Scientist: The starting design is an 85-residue minibinder against a 23S rRNA (guanosine2251-2'-O)-methyltransferase from Cellvibrionaceae, possibly just one domain of it.

Target: MTPSGNQGDSQAYLNKKAVFAKVLTIYGRKPVLEALEQEGISPFRLHLADSNKSAGIIDDVTRLAKAKGAEVLYHSRAALSRISKNSKQDQGVALDIQCQGFTTFAEFEQNLPTHFDLIAADAVTNPQNLGMIIRSVCASPCTALLLPNQGCARLDALVIKASAGTLFKANIIRCDDLNDAIVQLKKHNAQAFALTGGGEHNLQNLPLDGRNVYVVGNETHGVSPAIIKSCQHKLGIPMANAVESLNVSIAASLVAFHRLYR

Starting binder: SELEKLKKVAKAIAKKYGLSEEQEEKLTRILAAYDDLEIEDEEIKKKYKNMTAYQLMMEILKEFGLQNKDLSDFWHFLPGEFDKQ

Here is the predicted structure of the unmutated complex.
Amino acid sequence: MTPSGNQGDSQAYLNKKAVFAKVLTIYGRKPVLEALEQEGISPFRLHLADSNKSAGIIDDVTRLAKAKGAEVLYHSRAALSRISKNSKQDQGVALDIQCQGFTTFAEFEQNLPTHFDLIAADAVTNPQNLGMIIRSVCASPCTALLLPNQGCARLDALVIKASAGTLFKANIIRCDDLNDAIVQLKKHNAQAFALTGGGEHNLQNLPLDGRNVYVVGNETHGVSPAIIKSCQHKLGIPMANAVESLNVSIAASLVAFHRLYR
Amino acid sequence: SELEKLKKVAKAIAKKYGLSEEQEEKLTRILAAYDDLEIEDEEIKKKYKNMTAYQLMMEILKEFGLQNKDLSDFWHFLPGEFDKQ
């Protein structure tokens, strides 16, 4: 069924909007080259500043992007900076990448599955951890990663590399505010679990059906207090030998795969 | 000034697509919010500050009732006007 609730929106507009919602933009000469070298990347557009001096890395980036099907566009420095949103670090280069698994929270909410498991990342600021979480979610039975637009590591070449390229195909639901997204999912009968050290639930008793969201938190502070308050449940991983916590990406993997080992 | 550059961009867009003076002024505020310039409109700041360039273009089209136009022209026209200013 086509989402046709807007008689004033053309199908061409809706199609383009859907395509653009699946575009990730990264910037910088070396980060762009490294991303283009990743297997499975689907570059959409390479943006170059007109003012770039001739350089071997620019030639390499251009050749590789073209070979992988990207359109190459040239801009003034000012226009490029509006694409990269980081004139100080873009070095005259930005790359748009197609990430087919991206959706917005609004889009996800409009056609909610009857059953889902989501991992939600709260303030996961380390790119290595975020990339590994993406990889685990992508490989697991989870429906998607719920990822706020702010507060976590920026999706860039470091995260792409840490994800082993799974970022390009992982189902990632982007939201503006994670707490608001959790509240809305609860209105749709989702169960929300905050991963904490002292939770009353463990991996053995997590639900095997229904709508579920499992929140993993900051590497240092854990899940934020506001999000813990919004979750109905606390999830803990039992530890031996007085170990206080696991790396967040390892904890996320245990949760993401739990139904396969139950 | 950065705001005057954005006013020129908004004027060019308004001329091309037939926007009213009120719409042109709102477009200026949207572009300023996207560029992280200080503006007094908190709702526009919240909505547009953290958008990507692609999201910005799609939301501008929706905001001003242009979503039934040929979108390929707009994708290149907007960056082109920034290049001129």
């Amino acid at each position: 069924m086509t989402p046709s609730g807007n008689q004033g929106d053309s199908q061409a507009y809706l199609n383009k909007k859907a395509v653009f919602a699946k575009v990730l933009t990264i910037y910088g000469r070396k980060p762009v080259l490294e991303a283009l070298e990743q297997e499975g990347i689907s570059p959409f557009r390479l943006h170059l500043a007109d003012s770039n001096k001739s350089a071997g890395i620019i030639d390499d980036v251009t050749r590789l992007a073209k070979a992988k099907g990207a359109e190459v566009l040239y801009h003034s420095r000012a226009a490029l900076s509006r694409i990269s949103k980081n004139s100080k670090q873009d070095q005259g280069v930005a790359l748009d990448i197609q990430c087919q698994g991206f959706t917005t929270f609004a889009e996800f909410e409009q056609n909610l599955p009857t059953h889902f498991d989501l991992i939600a990342a709260d303030a996961v600021t380390n790119p290595q951890n975020l990339g590994m979480i993406i990889r685990s979610v992508c490989a697991s039975p989870c429906t998607a990663l719920l990822l706020p637009n702010q507060g976590c590591a920026r999706l860039d070449a470091l995260v792409i590399k840490a994800s082993a390229g799974t970022l390009f195909k992982a189902n990632i639901i982007r939201c503006d505010d994670l707490n608001d997204a959790i509240v809305q999912l609860k209105k749709h009968n989702a169960q929300a679990f905050a991963l904490t050290g002292g939770g009353e639930h463990n991996l053995q008793n997590l639900p095997l059906d229904g709508r579920n969201v499992y929140v993993v938190g900051n590497e240092t502070h854990g899940v934020s207090p506001a999000i813990i308050k919004s979750c109905q449940h606390k999830l803990g991983i039992p530890m031996a030998n007085a170990v206080e916590s696991l790396n967040v990406s390892i904890a996320a993997s245990l949760v993401a795969f739990h139904r396969l080992y139950r | 000034s950065e705001l005057e550059k954005l006013k020129k961009v908004a004027k060019a867009i308004a001329k091309k697509y037939g926007l009213s003076e009120e719409q042109e002024e709102k477009l200026t505020r949207i572009l300023a919010a996207y560029d992280d310039l200080e503006i007094e409109d908190e709702e526009i700041k919240k909505k547009y500050k953290n958008m990507t360039a692609y999201q910005l273009m799609m939301e501008i089209l929706k905001e001003f009732g242009l979503q039934n136009k040929d979108l390929s022209d707009f994708w290149h026209f907007l960056p082109g006007e920034f290049d001129k200013q």

How does it sit?

Colleague: The binder's fourth helix lays Tyr54 against target Phe20, Val23, Phe44 and Asp96, and Met58 against target Tyr13, Lys16, Lys17 and Phe20. Binder Asp35 forms a salt bridge with target Arg82, and a binder loop hydrogen-bonds to target Lys85. Every structure and outcome here is computed, not measured.

Scientist: Would Gln67Glu compromise the binder's hold?

Colleague: Yes, the predicted hold weakens. This loop glutamine hydrogen-bonds to target Asp9 and Ser10 and rests against Tyr13. The mutant cannot be placed with confidence, so its contacts are uncertain, but a negative charge beside Asp9 may be repelled.

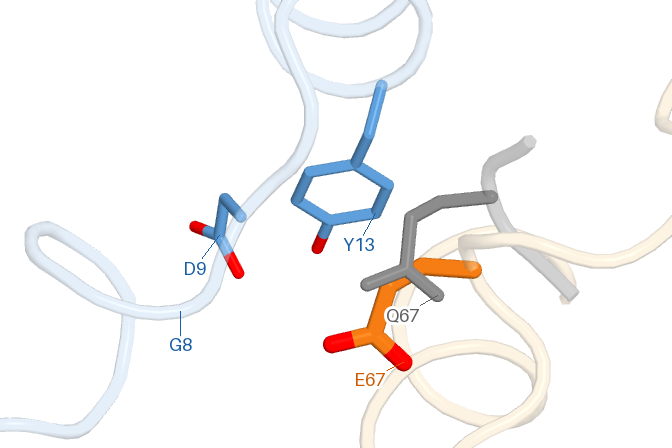
Gln67Glu near target Gly8, Asp9 and Tyr13, with the old side chain gray, the new one orange and target residues blue. These views use one predicted model apiece and draw its polar contacts as dashes; the description keeps to bonds found in a majority of the models.

Scientist: Is binding impaired by Met58Leu?

Colleague: No, it's predicted to be preserved. Leucine keeps methionine's contacts with target Tyr13, Lys16, Lys17 and Phe20, so another sizeable hydrophobic side chain apparently serves. With no advantage, Met58 stays.

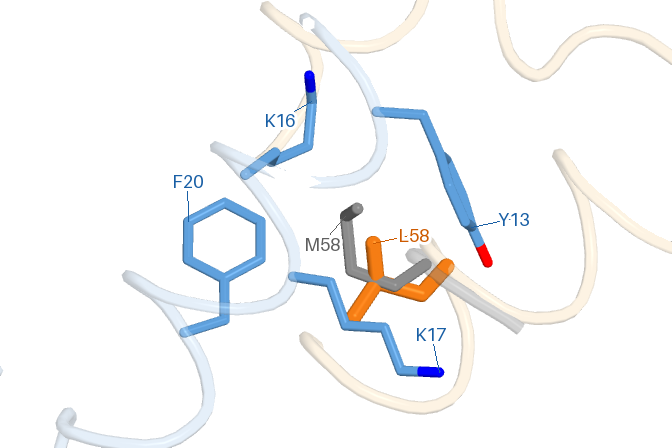
Met58Leu with target Tyr13, Lys16, Lys17 and Phe20.

Scientist: Would Met51Leu + Thr52Asn be a gain or a loss?

Colleague: A predicted gain, and both are carried forward. Loop position 51 keeps its backbone hydrogen bond to target Lys85. Asn52 grazes target Phe20 and Val23, where threonine has no lasting contact. That hardly explains the gain, and neither replacement can be credited alone.

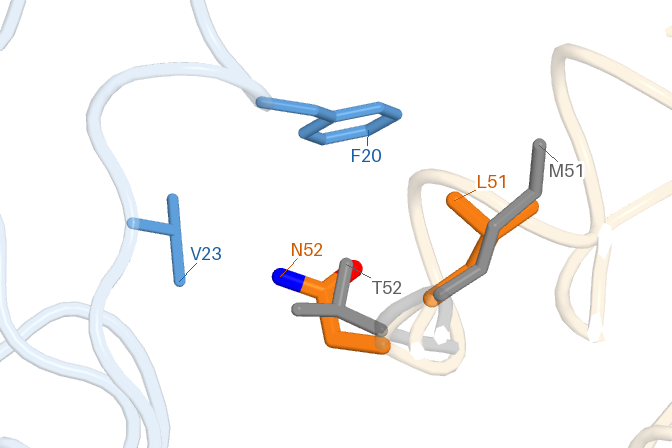
Met51Leu + Thr52Asn near target Phe20 and Val23.

Scientist: Which way does binding move with Pro79Phe?

Colleague: Sharply upward in the predictions, making this the best design so far. Proline, in the fifth helix, has no steady contact, whereas phenylalanine reaches target Ala79 and Ile83. The ring probably covers that hydrophobic patch, and removing proline may steady the helix. Binder Asn52 also gains a hydrogen bond to the target's Phe20 backbone, and binder Tyr54 one to target His47.

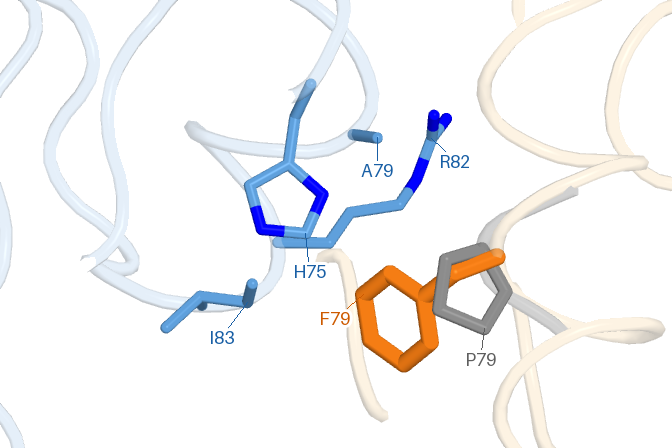
Pro79Phe with target His75, Ala79, Arg82 and Ile83.

Scientist: How does Phe79Val + Asp83Gln look?

Colleague: Very poor; modelled binding falls far below the best design so far. Valine touches target Ala79 but no longer Ile83. Gln83, in the same binder helix, still hydrogen-bonds to target Ser76 but loses the bond to its backbone. The shorter reach at 79 is a plausible cause, though the two effects aren't separated.

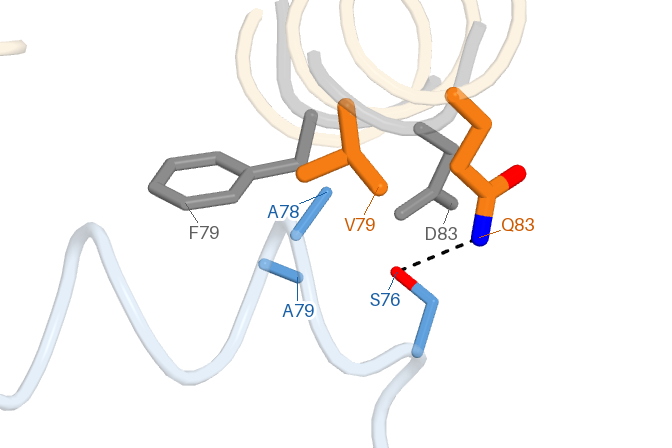
Phe79Val + Asp83Gln near target Ser76, Ala78 and Ala79, with the old binder laid onto the new pose.

Scientist: Would Glu21Asp loosen the hold?

Colleague: Unlikely; the predicted hold stays about the same, so Glu21 remains. Neither acid, in the second helix, makes steady contact with the target.

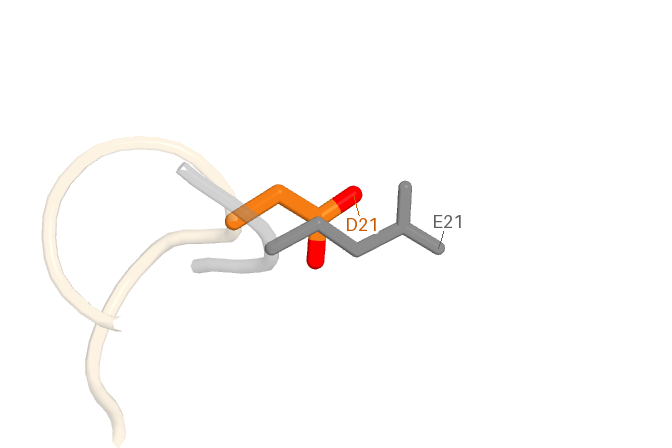
Glu21Asp, with no target residue near enough to draw.

Scientist: Is binding impaired by Tyr54Phe + Asp83Glu?

Colleague: Yes, severely, the predictions say. Without the hydroxyl, binder position 54 loses its hydrogen bonds to target His47 and Asp96, and its packing against Val23 and Phe44 goes too. Binder Glu83 keeps aspartate's contacts with target Ser76, so suspicion falls on the missing hydroxyl, without proof.

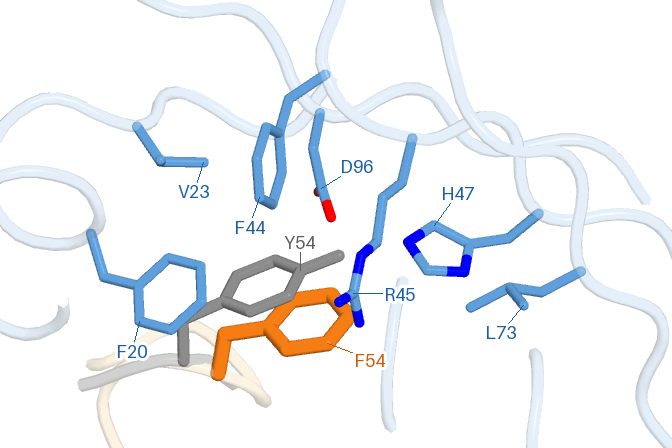
Tyr54Phe with target Phe20, Val23, Phe44, Arg45, His47, Leu73 and Asp96.

Scientist: Would Asn50Ser + Tyr54Glu be a gain or a loss?

Colleague: A large predicted loss. Binder Glu54 forms a salt bridge with target Arg45 and still touches Phe20, but gives up tyrosine's other contacts. In the preceding loop, Ser50 only brushes target Gln150, against which asparagine packs. Both may contribute, but a charge seems a poor substitute for a ring that both packs and hydrogen-bonds.

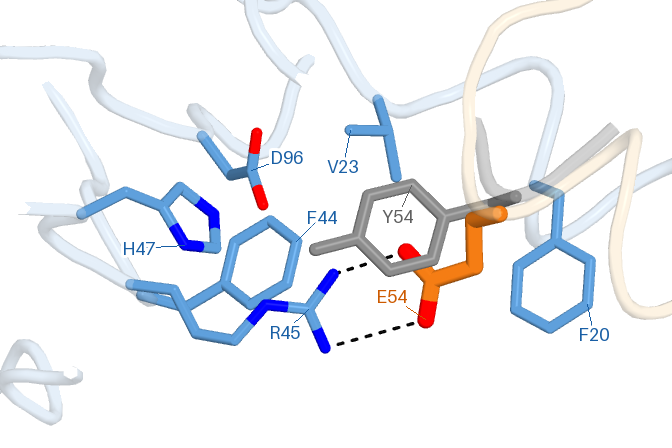
Tyr54Glu with target Phe20, Val23, Phe44, Arg45, His47 and Asp96.

Scientist: Which way does the Leu61Ala + Asp83Ser mutant go?

Colleague: Neither way in the predictions, so it isn't kept. Binder Leu61, in the fourth helix, has no steady contact in the best design so far, nor does alanine. Binder Ser83 touches target Ser76 less than aspartate does but retains a hydrogen bond, which may suffice.

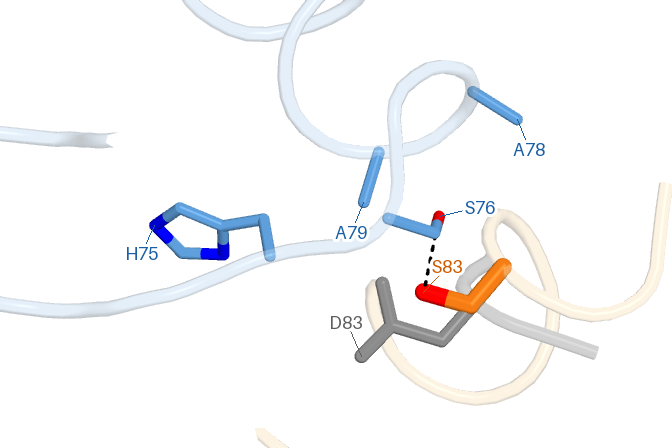
Asp83Ser with target His75, Ser76, Ala78 and Ala79.

Scientist: How does Gln67Leu look?

Colleague: Poor; computed binding deteriorates. Both side chains lie against target Tyr13, but the mutant loses binder Met58's backbone hydrogen bond to Tyr13 and binder Glu59's salt bridge with target Lys17. Since glutamate also fares worse, this loop position may prefer a neutral, polar residue.

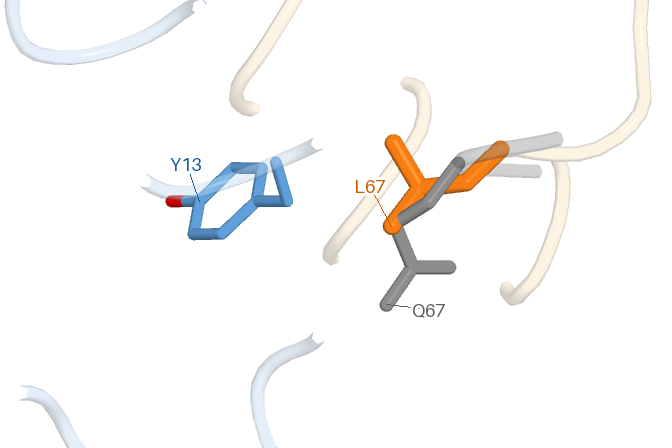
Gln67Leu beside target Tyr13.

Scientist: Would Lys62Phe compromise the hold?

Colleague: Unlikely; the modelled hold is about the same. This fourth-helix lysine rests on target Tyr13, near the like charge of Lys17. Phenylalanine removes that charge and spreads over Ala12, Tyr13 and Lys16, but binder Asn52, Tyr54 and Met58 lose hydrogen bonds, perhaps cancelling any benefit. Lys62 stays.

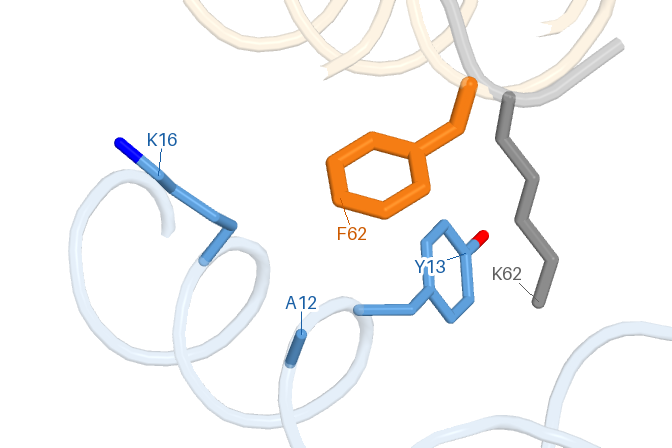
Lys62Phe with target Ala12, Tyr13 and Lys16.

Scientist: Is binding impaired by Lys62Glu?

Colleague: No, predicted binding is preserved, and again lysine stays. Glutamate keeps the contact with target Tyr13 and forms a salt bridge with Lys17, to no clear advantage. Charge seems to matter little here, perhaps because water screens it.

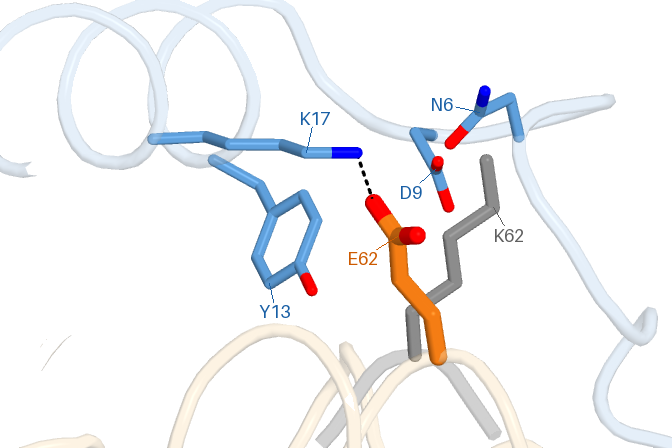
Lys62Glu with target Asn6, Asp9, Tyr13 and Lys17.

Scientist: Would Met57Tyr be a gain or a loss?

Colleague: A heavy loss, as modelled. Methionine, in the fourth helix, lies against target Phe20. Tyrosine keeps that contact and adds a hydrogen bond to target Lys16, but binder Asn52 loses its bonds to the target backbone at Phe20 and Val23. The bulky ring may shift how the helix sits.

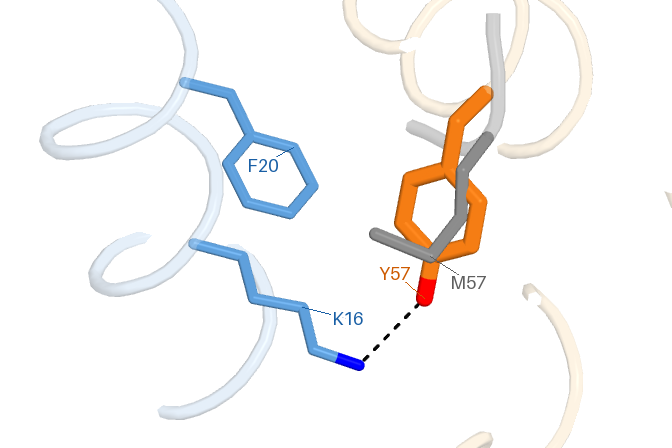
Met57Tyr with target Lys16 and Phe20.

Scientist: Which way does binding move with Asp35Glu + Asn50Ser?

Colleague: Downward, by prediction. Glu35, in the binder's second helix, keeps the salt bridge with target Arg82, while binder Ser50 touches target Asn149 instead of Gln150. Weaker contact with Gln150 would fit both Ser50 mutants, but each carries another replacement.

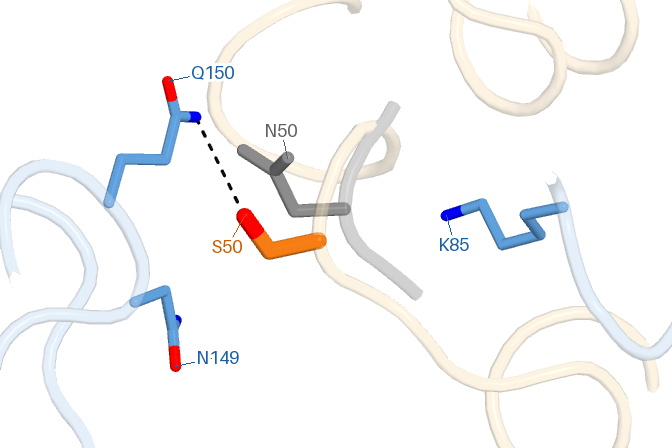
Asn50Ser with target Lys85, Asn149 and Gln150.

Scientist: How does Ala53Asp look?

Colleague: Very poor; expected binding drops steeply. Alanine, in the fourth helix, nestles against target Ile83, which aspartate scarcely touches. Binder Tyr34, Lys49 and Tyr54 also lose hydrogen bonds to target Arg82, Lys85 and His47, respectively. A larger, charged group probably fits badly against this hydrophobic spot.

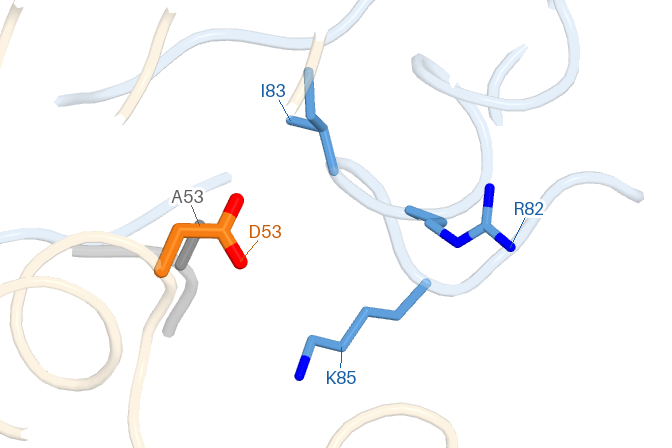
Ala53Asp with target Arg82, Ile83 and Lys85.

Scientist: Would Ile39Glu + Asp83Ser weaken the hold?

Colleague: Unlikely; the predicted hold tightens, and this becomes the best design so far. Binder loop position 39 has no steady target contact before or after. Binder Ser83 keeps a hydrogen bond to target Ser76, and binder Phe79 gains contact with target Arg82. Both features also appear with Leu61Ala + Asp83Ser, so the contacts leave this gain unexplained.

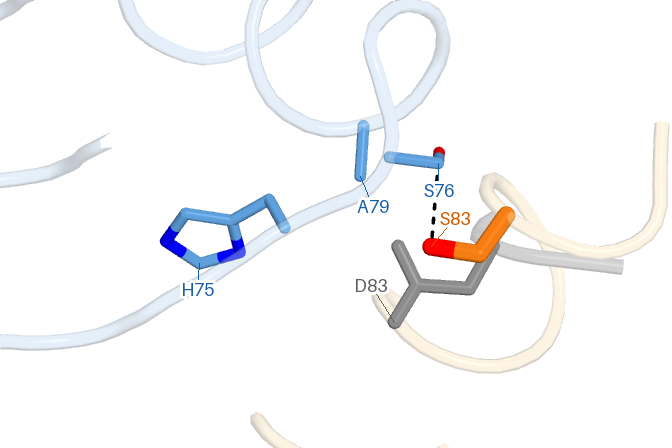
Asp83Ser with target His75, Ser76 and Ala79.

Scientist: Is binding impaired by Met58Ala?

Colleague: Yes, it's predicted to be impaired. Of methionine's contacts with target Tyr13, Lys16, Lys17 and Phe20, alanine keeps only Phe20. Given that leucine is tolerated, this position seems to need hydrophobic bulk.

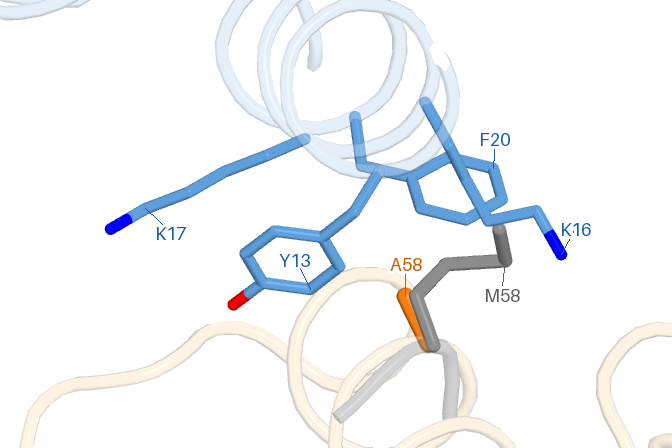
Met58Ala with target Tyr13, Lys16, Lys17 and Phe20.

Scientist: Which design comes out best overall?

Colleague: The one with Ile39Glu + Met51Leu + Thr52Asn + Pro79Phe + Asp83Ser. Its interface is confidently modelled, and its predicted binding is far better than the starting design's.

Final binder: SELEKLKKVAKAIAKKYGLSEEQEEKLTRILAAYDDLEEEDEEIKKKYKNLNAYQLMMEILKEFGLQNKDLSDFWHFLFGEFSKQ

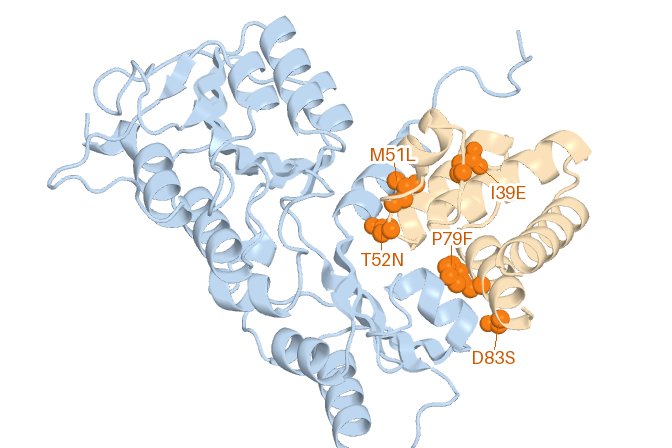
The final complex, with the target pale blue, the binder pale orange and side chains that differ from the start as orange spheres.

Scientist: So what does this target want from a binder?

Colleague: The predictions favor hydrophobic cover on two patches. Around target Tyr13 and Phe20, that means methionine at binder position 57 and methionine or leucine at 58, with Tyr54 alongside, hydrogen-bonding to target His47 and Asp96. Around target Ile83, it means a small alanine at binder 53 and a large phenylalanine at 79.

Polar contacts complete the favored interface: binder Asp35 with target Arg82, Asn50 with Gln150, Asn52 with the Phe20 and Val23 backbone, and Ser83 with Ser76. Binder position 62 tolerates either charge or a ring.

The predictions disfavor aspartate at binder 53, tyrosine at 57, alanine at 58, and glutamate or leucine in place of Gln67. Replacing Tyr54 or shrinking Phe79 also looks risky, though that evidence comes from paired replacements.